# A nanobody against the nucleoside diphosphate kinase regulator

Target, the nucleoside diphosphate kinase regulator: MATLPSIIINRLDAERLERLIDRVAATDRQVAEQLEDELERAEVVEPHEVPADIVSMNSRVEFTDLTRQQTLMRTLVYPHALPGQQDGLSVLAPLGAALLGLKVGSLIEWRLPDGSLHEVRIEALHYQPESAGDLHR

Starting nanobody, numbered sequentially like the target: QVQLAESGGGLVQPGGSLRLSCSASGGDGGILFAGWYRQAPGKQRELVASIDFYIPDDTNYADSVKGRFTISRDNVEKRVYLEMNNLKPEDTAVYYCNALGFYDRYWGQGTQVTVSS

Every effect reported here rests on a computed assessment of a modelled complex; neither structures nor outcomes are measured.

## The CDR2 loop

The first step is F53S+D58E, which would probably improve binding. The starting nanobody has no reliable placement on the target, but this variant does. Its E58 forms a salt bridge with target R23 and lies against P79 and H80, while S53 makes no lasting contact. Glutamate's extra reach may help, but so may removing the phenylalanine, and the two cannot be separated. The pair becomes the reference.

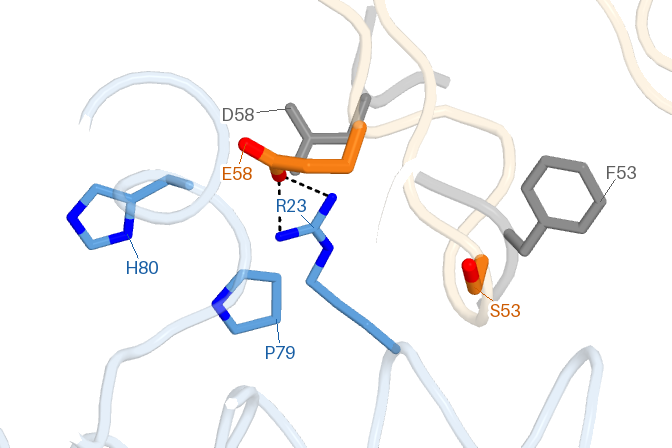
D58E and F53S near target R23, P79 and H80, with old side chains gray, new ones orange and target residues blue. Only one of the repeated predictions is pictured each time, with dashes for its possible hydrogen bonds; the discussion ignores those that don't recur across predictions.

I55L is predicted to stabilize the complex and is carried forward. Both side chains touch target R23, V24, P79 and L92, so I infer that leucine, branching farther from the backbone, fits this largely hydrophobic patch better. Binder R105 also gains a hydrogen bond to the backbone of target Q85.

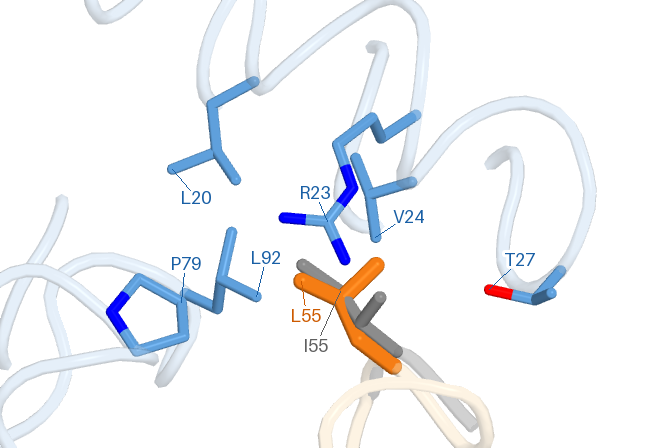
I55L among target L20, R23, V24, T27, P79 and L92.

## Tyrosines and their neighbors in the three loops

With Y103V, the binder likely ranks below the reference. This CDR3 tyrosine hydrogen-bonds to target D65 and H118 and rests against D65, R68, L72 and L112. Valine keeps only the L72 contact and a backbone hydrogen bond to R74, apparently lacking both the reach and the hydroxyl this site uses.

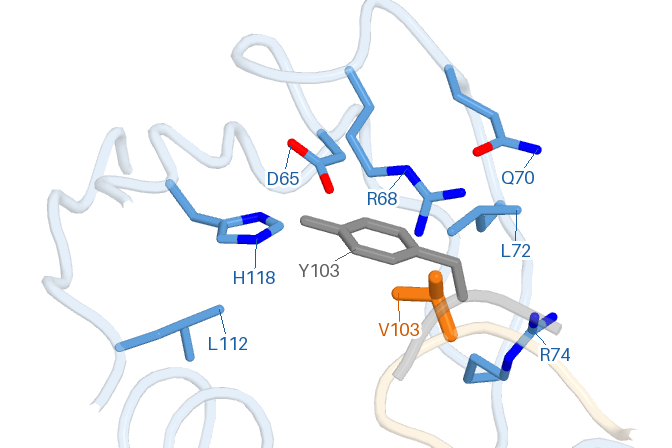
Y103V with target D65, R68, L72, R74, L112 and H118.

After D52F+Y54P in CDR2, affinity will probably fall steeply. In the reference, D52 only grazes target P79, L82 and L92, whereas Y54 meets V31, L92 and A93 and makes a backbone hydrogen bond to T27. The variant cannot be placed reliably. Proline could distort the loop or phenylalanine could crowd it.

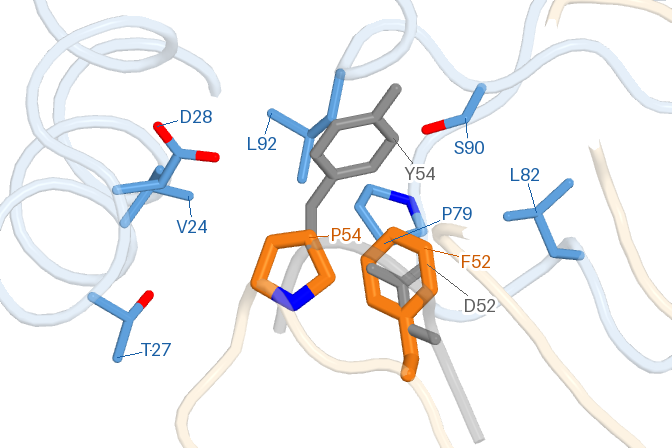
Y54P and D52F near target T27, P79, L82 and L92.

Carrying F33Y in CDR1, the nanobody probably binds no differently from the reference. Either ring sits against target L82 and P83, and the hydroxyl finds no partner. Elsewhere, binder L32 gains contact with target L89 while binder R105 loses touch with Q86. F33 stays.

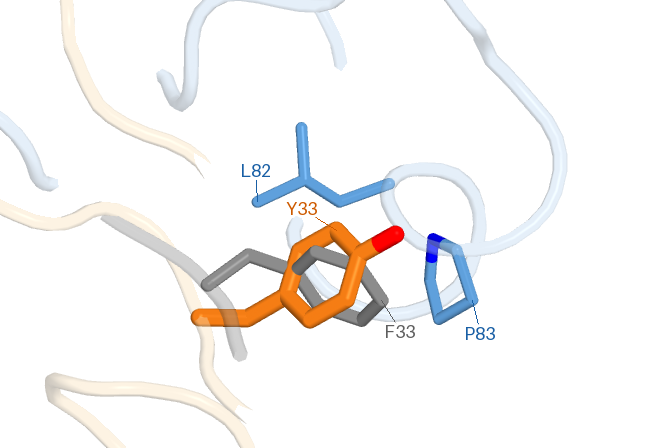
F33Y beside target L82 and P83.

If F33Y+Y103V were made, binding would probably be severely compromised. Y33 holds its contacts, while V103 again gives up the hydrogen bonds to target D65 and H118, touching L72 and W110 and keeping the backbone bond to R74. The contacts do not explain why the pair fares worse than Y103V alone.

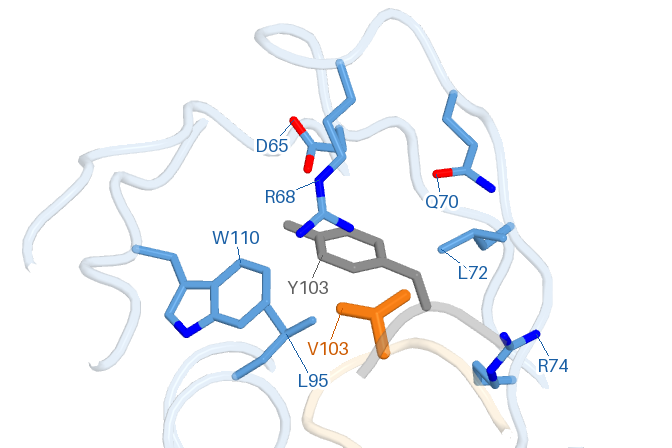
Y103V in the double variant, with target D65, R68, L72, R74 and W110.

## Positions 50 to 58 and CDR3

E58Y is predicted to destabilize the complex greatly. Tyrosine cannot replace the glutamate's salt bridge with target R23, and the model no longer settles on a binding position. Both the lost charge and the added bulk beside target P79 and H80 are plausible causes.

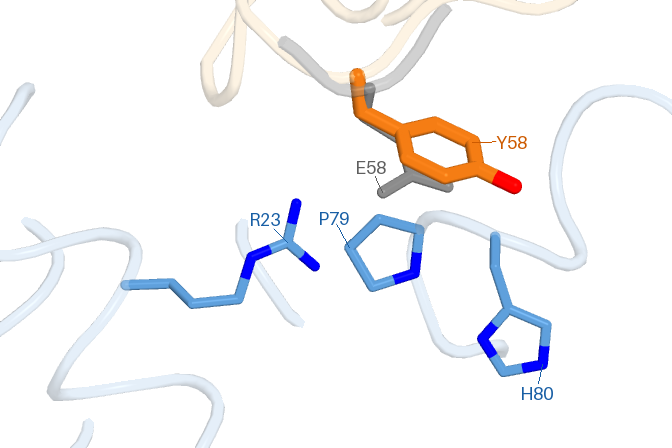
E58Y laid onto the earlier design's pose, near target R23, P79 and H80.

With S50G+F102I, the binder likely ranks above the reference, and the pair is adopted. G50 drops serine's contact with target P83, which binder N60 now touches. I102 keeps phenylalanine's contact with target W110 but not P113. Backbone hydrogen bonds to target R74 now come from binder G101 and I102 instead of Y103, and binder L32 moves from target A93 to L89. CDR3 seems to reseat along the R74 strand, though neither replacement can take sole credit.

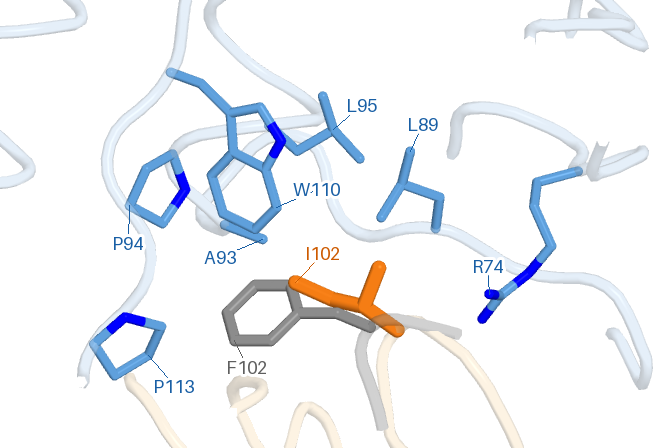
F102I with target R74, L89, A93, W110 and P113.

With Y54I, affinity will probably decrease. Isoleucine preserves the backbone hydrogen bond to target T27 and the contact with L92, but loses V31 and A93. A broad ring seems to cover this nonpolar surface better than a compact branched chain.

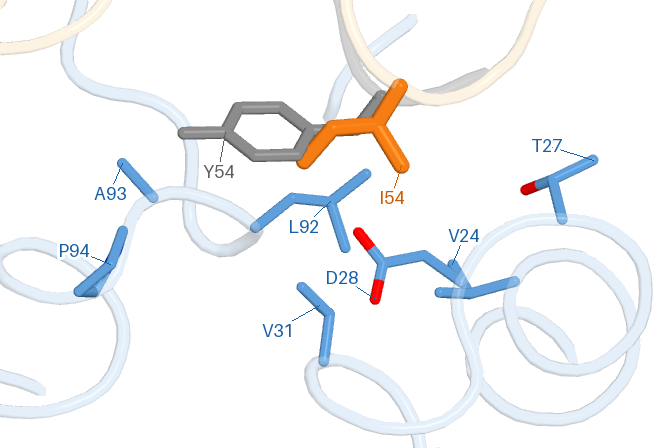
Y54I near target T27, V31, L92 and A93.

Carrying I102T+Y103G, the nanobody is probably a far weaker binder. No dependable complex emerges. Threonine puts a polar group where isoleucine met target W110, and glycine removes the side chain that hydrogen-bonded to D65 and touched R68, L72 and L112. Given Y103V, I suspect the missing tyrosine matters, but threonine may contribute.

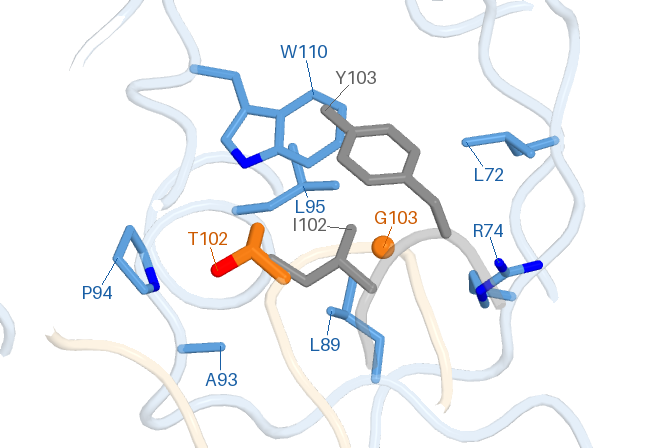
Y103G and I102T near target L72, R74, L95 and W110.

L55V would probably compromise binding. Where leucine nestles against target R23, V24, P79 and L92, the shorter valine only skims these and L20. Binder Y103 also shifts its packing from target D65 to W110. Both beta-branched residues tried at 55 trail leucine, suggesting that shape matters along with length.

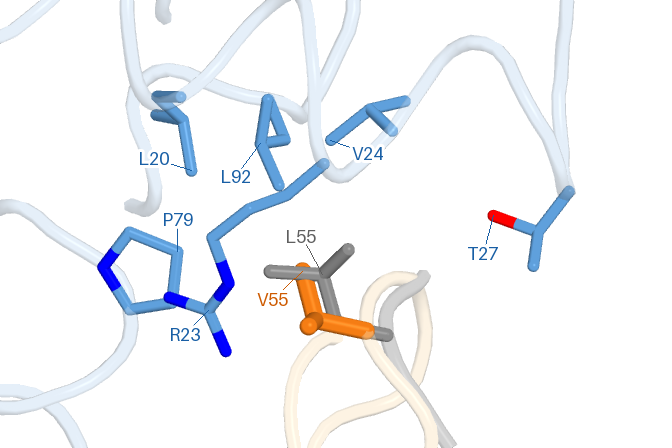
L55V among target L20, R23, V24, P79 and L92.

## Contacts from CDR1, CDR2 and CDR3

D28A+I102F is predicted to destabilize the complex sharply. Alanine removes a salt bridge from binder D28, in CDR1, to target R68. F102 spreads over target A93, P94, W110 and P113, yet the backbone bonds from binder 101 and 102 to R74 give way to one from Y103. Binder L32 and Y54 also lose contact with target L89 and A93, respectively. Either the lost charge pair or the shifted loop could be responsible.

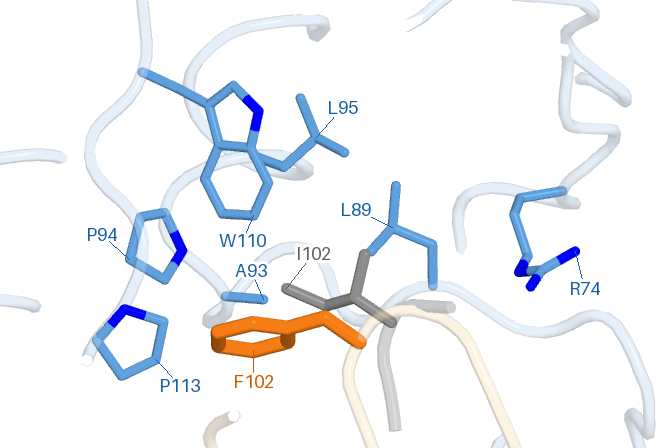
I102F with target R74, A93, P94, W110 and P113.

With Y54D, the binder likely ranks far below the reference. A small charged group replaces the ring that covered target V31, L92 and A93, and the predicted placement becomes unreliable. Burying a carboxylate there is presumably costly, which would explain why isoleucine does less harm.

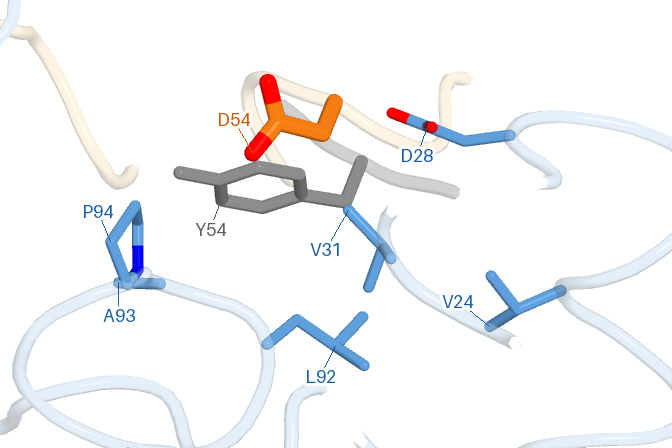
Y54D near target V31, L92, A93 and P94.

After I102Y, affinity will probably stay put. Tyrosine retains the backbone bond to target R74 and the W110 contact, adding L89, A93, L95 and P113 for no predicted gain. So a ring can fit here, and aromatic bulk alone is an unlikely explanation for the D28A+I102F result. I102 stays.

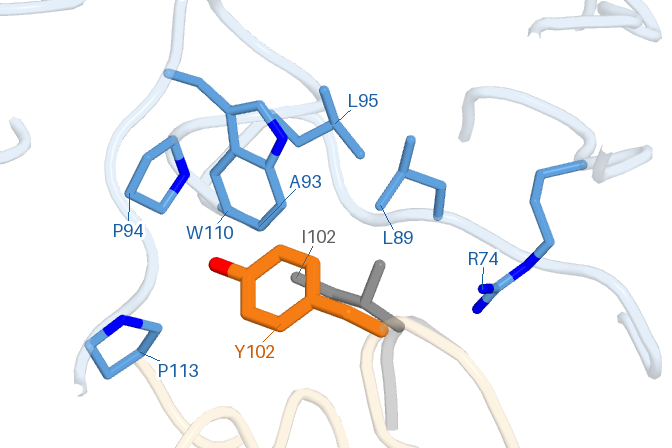
I102Y with target R74, L89, A93, L95, W110 and P113.

Carrying F33L, the nanobody probably binds much more weakly. Leucine no longer holds target L82 and P83, and binder L32 loses L89. CDR3 shifts too: I102 touches target L112, and Y103 replaces G101 and I102 in backbone bonding to R74. Since tyrosine is tolerated at 33, I infer that a ring there helps seat the whole nanobody.

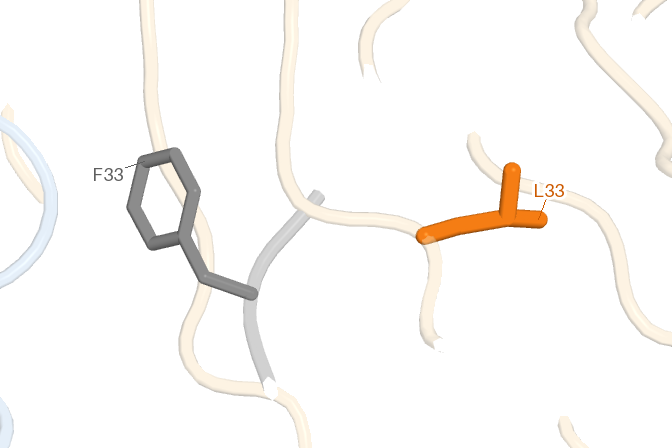
F33L, with the old binder laid onto the new pose and no target residue close enough to be drawn.

If D52E were made, binding would probably improve. One extra methylene turns a glancing approach into real contact with target P79 and L82, with no salt bridge, so reach seems to be the benefit. Binder Y54 trades its T27 hydrogen bond and V31 contact for target P94, while Y103 packs against W110 instead of D65, keeping its D65 hydrogen bond. This becomes the reference.

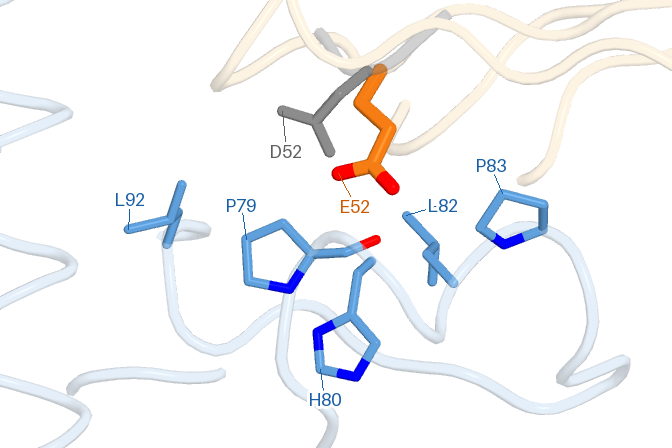
D52E near target P79, L82 and L92.

Y103V+D104E is predicted to destabilize the complex severely, leaving no trustworthy binding position. In the reference, Y103 hydrogen-bonds to target D65 and contacts R68, Q70, L72 and W110, while D104 only brushes R74. Valine at 103 already hurt in an earlier step, but the share of E104 is unknown.

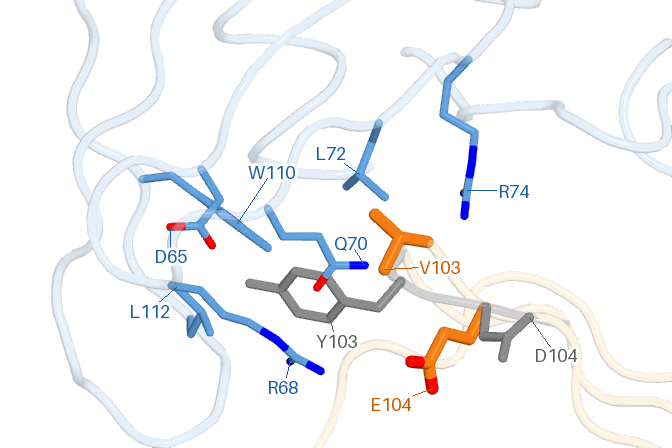
Y103V and D104E laid onto the earlier design's pose, near target D65, R68, L72, R74 and W110.

## The whole interface

The best design carries S50G+D52E+F53S+I55L+D58E+F102I. It is predicted to bind far better than the start, with a well-defined interface.

Final sequence: QVQLAESGGGLVQPGGSLRLSCSASGGDGGILFAGWYRQAPGKQRELVAGIESYLPDETNYADSVKGRFTISRDNVEKRVYLEMNNLKPEDTAVYYCNALGIYDRYWGQGTQVTVSS

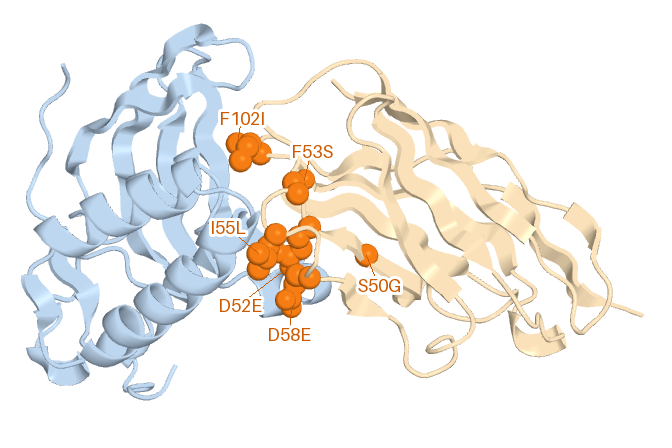
The whole final complex, with the target pale blue, the binder pale orange and side chains that differ from the start as orange spheres.

In CDR2, the predictions favor acids facing target R23, where binder D57 and E58 both form salt bridges. They also favor leucine at 55 against target R23, P79 and L92, tyrosine at 54 over L92, A93 and P94, and glutamate at 52 reaching P79 and L82. In CDR1, position 33 wants an aromatic ring against target L82 and P83.

In CDR3, they favor the backbone of 101 and 102 bonding to target R74, isoleucine or tyrosine at 102 against W110, and tyrosine at 103, its ring on L72 and its hydroxyl reaching D65. G50 and S53 belong to the favored design but were never tested alone.

The replacements predicted to weaken binding, and so to avoid, are a smaller or acidic side chain at 54, beta-branching at 55, tyrosine in place of the acid at 58, and loss of the ring at 33 or 103.